The starting design was a nanobody (VHH) directed against a Bro-N domain-containing protein.

Target sequence: MVEESKKGLIVFQDKAIRRTWFNDEWWFSVVDIVGALTESDRARKYWSDLKNRLTDEGFELSAKIGQLKLVSADGKSYLTDCVNTKNAFKVIQSILIFV

Starting nanobody: AVQLQASGGGFVQPGGSLRLSCAASGFTSSSIAMGWFRQAPGKEREFVSAIGSNGGPTYYADSVKGRFTISRDNSKNTVYLQMNSLRAEDTATYYCAADYAVDTPLGDFEYWGQGTQVTVSS

Predicted structure:
Amino acid sequence: MVEESKKGLIVFQDKAIRRTWFNDEWWFSVVDIVGALTESDRARKYWSDLKNRLTDEGFELSAKIGQLKLVSADGKSYLTDCVNTKNAFKVIQSILIFV
Amino acid sequence: AVQLQASGGGFVQPGGSLRLSCAASGFTSSSIAMGWFRQAPGKEREFVSAIGSNGGPTYYADSVKGRFTISRDNSKNTVYLQMNSLRAEDTATYYCAADYAVDTPLGDFEYWGQGTQVTVSS
């Protein structure tokens, strides 16, 4: 049975999180992770503010973010900040502590 | 102030090559996506190529795949577009664009340069 899916989504807390396969691993949309953990109308602003703070403080996490092309629910292609699985856990941890 | 300075345009014969460059300054983060767009007279501006900040994947419009190569020098926040096998239909004003790419539709980049003219003619 072929399990490979063209869908670049996973579901977390009833929220879709976009993902794409890059460099032999999965990469996940950070704004979608933030949206699943917070209210969705704050997700982009929340991530933008956190990203700037991490950059200003010289945290290594900001160097692990890649801008990858993902297709969104509106059918359009977006360039989106993404992290691999390891750094996705670090983003989640930062969100829970930061708030 | 955020600035993008594109250069390297010019006149070239069909089959020839040009290399465009675009230097970015004034951004508060090195975590920016950069790309190239073009607009011929009387046509809508169209996507050409984009690249992420950490040497991430490159993206190309179908019309330029195999002929154009995007690259960047992260130490200088400078993006390059190597254009080979140029055709008359590549004639356009080429714009460098940049965006923090939190979650940004292609074509809706926030920052734009003045552009550089590329003319391909016999």

Numbering is sequential along each chain. All structures and binding changes came from computational prediction, and none was measured.

The nanobody's CDR3 ran along the target strand from Ser77 to Asp81, making backbone hydrogen bonds, while its Asp103 reached target Arg18 and Arg44. CDR1 and CDR2 gathered around target Gln67 and its neighbours. This design was the first lead.

## Mutant 1: Phe109Val

Phe109 in CDR3 rested against target Leu79. With Phe109Val, the complex was predicted to be far less stable. The mutant could not be placed reliably, but valine is probably too short to cover the leucine as the aromatic ring did.

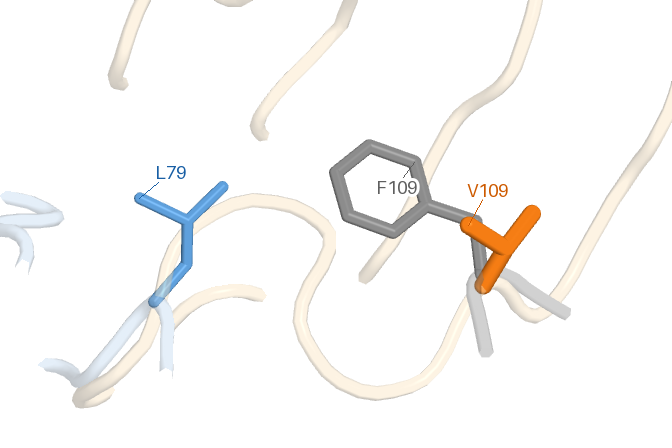
Phe109Val overlaid on the earlier pose, with the old side chain in gray, the new one in orange and target Leu79 in blue. In every panel, a dashed line is a polar contact in that particular model; only those that persist from model to model count as bonds in the text.

## Mutant 2: Ser29Arg/Asp103Arg

Ser29 in CDR1 grazed target Thr55. Asp103 formed salt bridges with target Arg18 and Arg44 and a hydrogen bond with Thr80. The mutant's predicted affinity came out far behind the current lead, with no dependable binding mode. Repulsion between Arg103 and the target arginines is a likely cause, although neither substitution was tested alone.

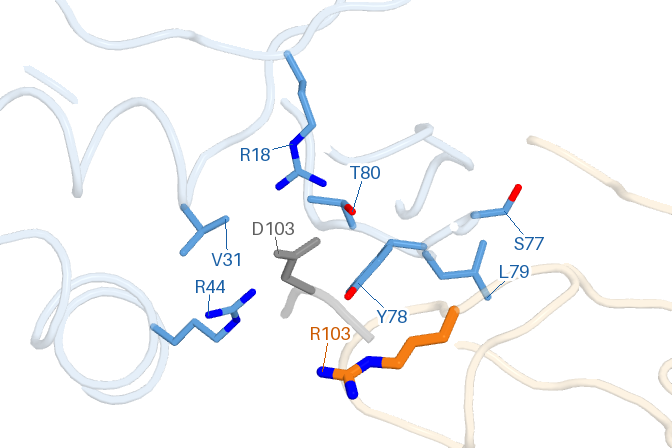
Asp103Arg overlaid on the earlier pose, near target Arg18, Arg44 and Thr80.

## Mutant 3: Ser31Thr/Pro105Val

Ser31 in CDR1 hydrogen-bonded to target Lys51 and Gln67, and Pro105 in CDR3 lay against target Tyr78. The paired substitutions were predicted to be highly detrimental to binding, and the new contacts were uncertain. Losing proline's rigidity or crowding position 31 could each have contributed.

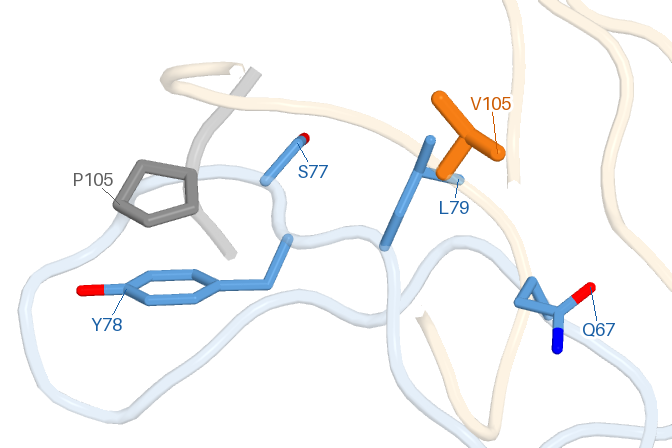
Pro105Val overlaid on the earlier pose, beside target Ser77, Tyr78 and Leu79.

## Mutant 4: Leu106Ile

Leu106 in CDR3 touched target Ser77 and Leu79 and shared a backbone hydrogen bond with Ser77. Leu106Ile made the modelled complex more stable and became the current lead. Isoleucine kept those contacts and also reached target Lys69, suggesting that its branching fitted this surface better.

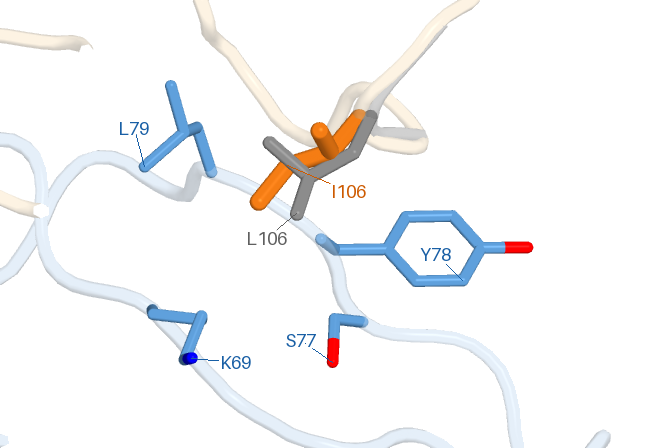
Leu106Ile with target Lys69, Ser77 and Leu79.

## Mutant 5: Gly52Thr

Gly52 in CDR2 made only marginal contact with target Gln67. In computed affinity, Gly52Thr fell far behind the current lead. No reliable arrangement emerged, so contacts could not explain why threonine was poorly tolerated in this background.

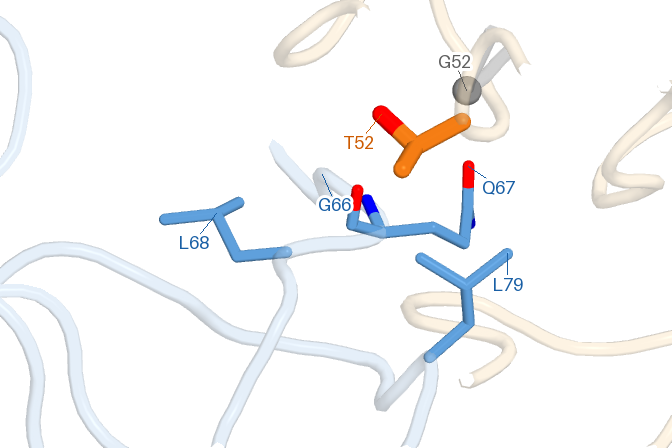
Gly52Thr overlaid on the earlier pose, near target Gly66, Gln67 and Leu68.

## Mutant 6: Ala33Val/Gly52Thr

Ala33 in CDR1 lay against target Gln67, which the binder's Gly52 only brushed. Together, the substitutions were predicted to benefit binding, and both joined Leu106Ile in the current lead. Val33 and Thr52 each packed against Gln67, although binder Ser31 lost its backbone hydrogen bond to target Lys51. Because Gly52Thr alone had been unfavorable, valine apparently helped accommodate the threonine. Ala33Val was not tested alone.

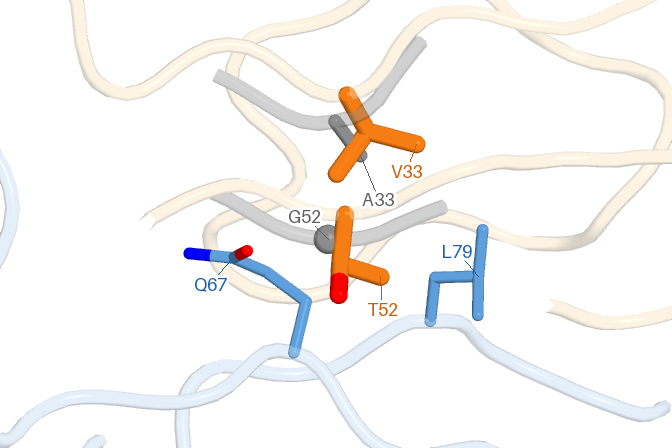
Ala33Val/Gly52Thr with target Gln67 and Leu79.

## Mutant 7: Ala101Gly

Ala101 in CDR3 touched target Gln67 and Leu79 and bonded to the backbone of Asp81. With Ala101Gly, the complex was expected to be about as stable as before, and the lead was unchanged. Glycine kept the backbone bond but lost the packing, so the methyl group seemed to contribute little.

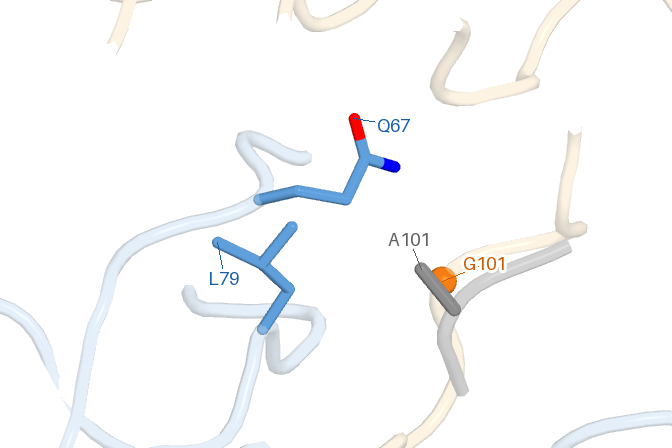
Ala101Gly with target Gln67 and Leu79.

## Mutant 8: Thr104Ala

Thr104 in CDR3 shared a backbone hydrogen bond with target Leu79. The predicted affinity of Thr104Ala trailed the current lead by a wide margin, and its placement was uncertain. The old contact does not explain this, since alanine can make the same bond. Threonine may have supported the loop's shape.

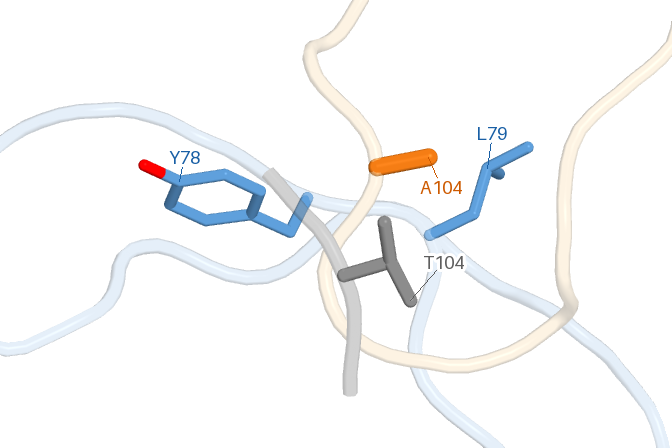
Thr104Ala with target Tyr78 and Leu79.

## Mutant 9: Thr52Ser/Ala101Gly

Binder Thr52 and Ala101 both touched target Gln67, and Ala101 also contacted Leu79 and Asp81. The combination was detrimental to predicted binding. Ser52 exchanged packing for hydrogen bonds to the Gln67 backbone and side chain, while Gly101 kept only its bond to Asp81. As Ala101Gly alone was neutral, the loss probably reflected the missing threonine methyl group, perhaps compounded by the glycine.

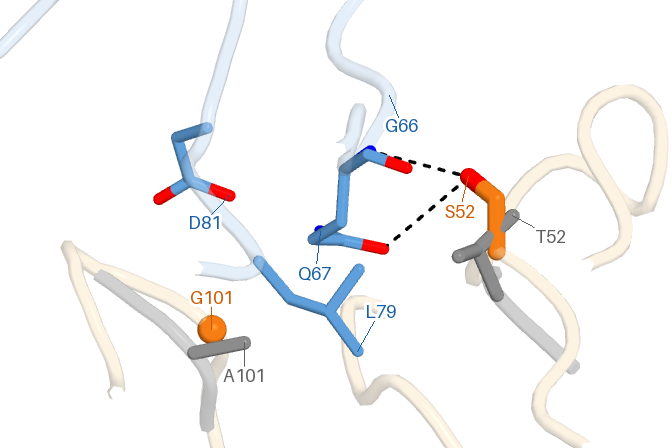
Thr52Ser/Ala101Gly with target Gln67, Leu79 and Asp81.

## Mutant 10: Val33Thr

Binder Val33 sat against target Gln67. Val33Thr left the modelled complex far less stable, without a well-defined orientation. Threonine resembles valine in shape but replaces a methyl with a hydroxyl, which suggests that this position favored a nonpolar side chain.

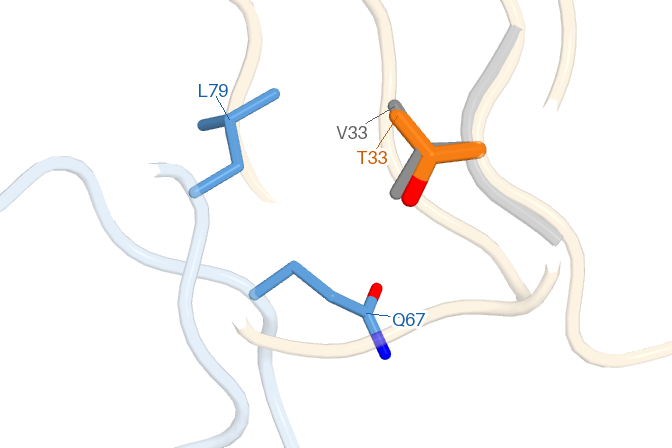
Val33Thr overlaid on the earlier pose, near target Gln67 and Leu79.

## Mutant 11: Pro57Phe

Pro57 in CDR2 nestled against target Phe22 and Leu68. Set against the current lead, Pro57Phe came out far behind in predicted affinity. Its contacts could not be assigned with confidence. Although the patch is hydrophobic, phenylalanine may have been too bulky, or the loop may have needed proline's constraint.

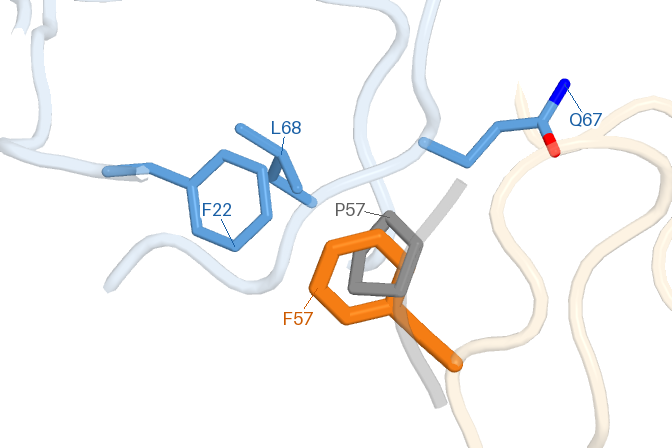
Pro57Phe with target Phe22, Gln67 and Leu68.

## Mutant 12: Tyr59Lys

Tyr59 in CDR2 lay across target Leu68, Lys69 and Leu79 and hydrogen-bonded to the backbones of Gln67 and Lys69. Tyr59Lys was computed to be strongly detrimental to binding and gave no trustworthy geometry. Lysine presumably replaced neither the ring nor the hydroxyl, and would bring a like charge near target Lys69.

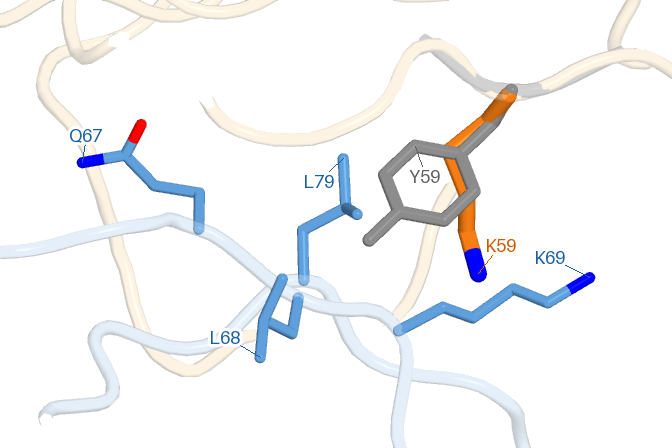
Tyr59Lys overlaid on the earlier pose, near target Gln67, Leu68, Lys69 and Leu79.

## Mutant 13: Asp103Leu

Binder Asp103 paired with target Arg18 and Arg44, hydrogen-bonded to Thr80, and touched Val31 and Tyr78. With Asp103Leu, the complex was predicted to be much less stable. The new contacts were unresolved, but leucine offers neither charge nor side-chain hydrogen bonding, which probably accounts for the loss.

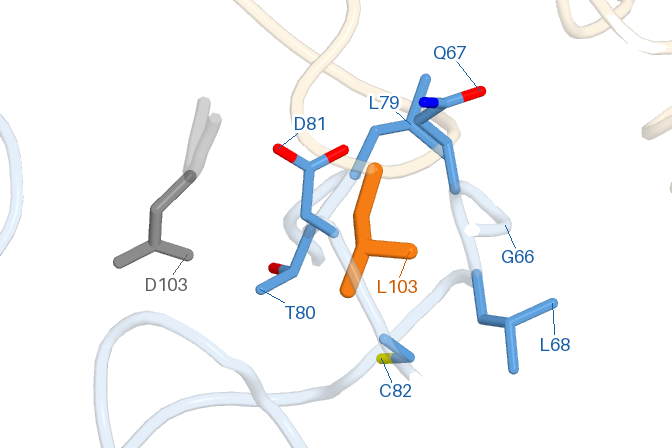
Asp103Leu overlaid on the earlier pose, with target Leu79, Thr80 and Asp81.

## Mutant 14: Thr52Val/Asp103Thr

Binder Thr52 leaned on target Gln67, while Asp103 engaged the target arginines. The double mutant's computed affinity was far below that of the current lead, and no credible placement emerged. Loss of the negative charge would fit the other results at position 103, although Thr52Val may also have contributed.

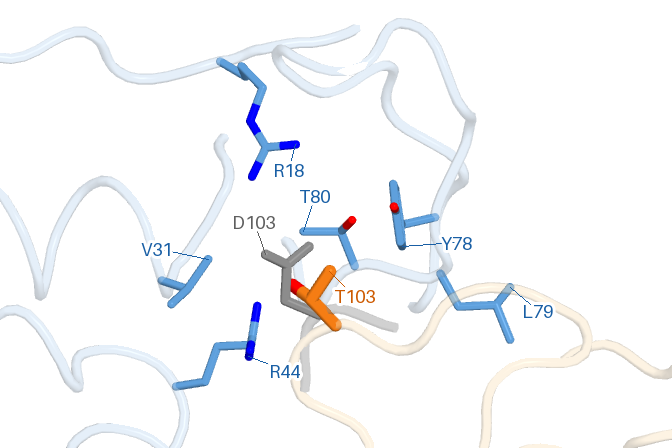
Asp103Thr with target Arg18, Val31, Arg44 and Thr80.

## Mutant 15: Ser29Ala/Val102Ala

Binder Ser29 skimmed target Thr55. Val102 in CDR3 packed against target helix residues Arg44, Trp47 and Ser48 and bonded to the backbone of Asp81. The substitutions were predicted to be very detrimental to binding.

Ala29 had no consistent contact, and Ala102 made only a backbone hydrogen bond to Arg44. Binder Asp103 gained a backbone bond to target Leu79 but lost its Tyr78 packing and Thr80 hydrogen bond. These shifts point to the smaller side chain at 102 unsettling the loop, although that substitution was not isolated.

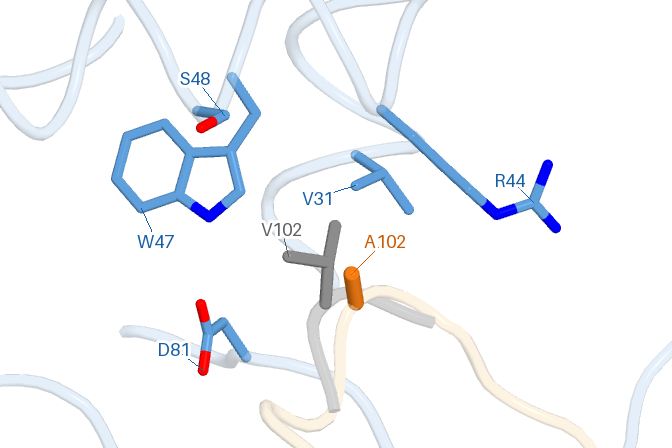
Val102Ala with target Arg44, Trp47, Ser48 and Asp81.

## Mutant 16: Ser53Thr

Ser53 in CDR2 hydrogen-bonded to target Gln67 through both backbone and side chain. With Ser53Thr, the modelled complex was more stable, and this mutant became the current lead. Threonine preserved the bonds and added packing against Gln67, probably through its extra methyl group.

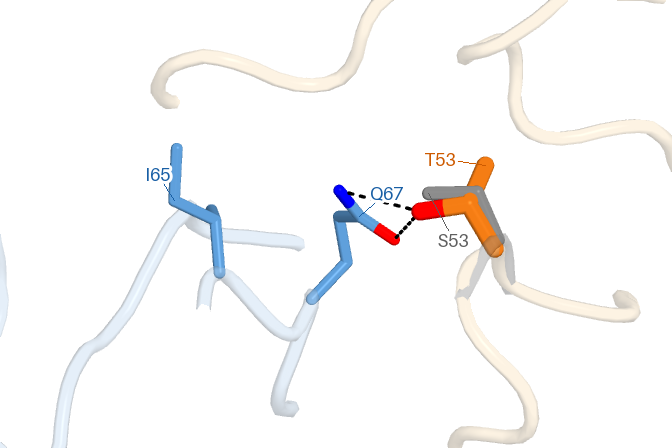
Ser53Thr with target Ile65 and Gln67.

## The best design and what the predictions favored

The best design carried Ala33Val/Gly52Thr/Ser53Thr/Leu106Ile. It was predicted to bind far better than the starting nanobody, and its interface was modelled with moderate confidence.

Final nanobody: AVQLQASGGGFVQPGGSLRLSCAASGFTSSSIVMGWFRQAPGKEREFVSAITTNGGPTYYADSVKGRFTISRDNSKNTVYLQMNSLRAEDTATYYCAADYAVDTPIGDFEYWGQGTQVTVSS

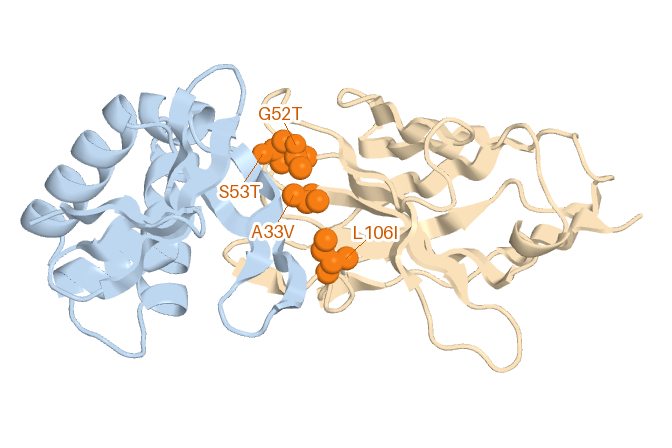
The final complex, with the target in pale blue, the binder in pale orange and the side chains that differ from the start as orange spheres.

The predictions favored a CDR3 paired, backbone to backbone, with the target strand from Ser77 to Asp81. Its preferred side chains were a negatively charged Asp103 near target Arg18 and Arg44, Ile106 against Lys69 and Ser77, aromatic Phe109 on Leu79, and threonine at 104. Only the Arg18 salt bridge persisted in the final model, where Arg44 bonded to the Asp103 backbone. Binder Val102 against target Trp47 and Pro105 against Tyr78 also appeared worth keeping, on evidence from double mutants, whereas position 101 accepted alanine or glycine.

Around target Gln67, the predictions favored compact, branched side chains on the binder: nonpolar Val33 together with Thr52, and Thr53 for both packing and hydrogen bonding. Binder Pro57 and Tyr59 covered the adjoining hydrophobic surface around target Leu68. The predictions argued against removing or reversing the charge at 103, replacing the aromatic rings at 59 and 109, placing a bulky residue at 57 or a polar one at 33, and introducing Thr52 without Val33.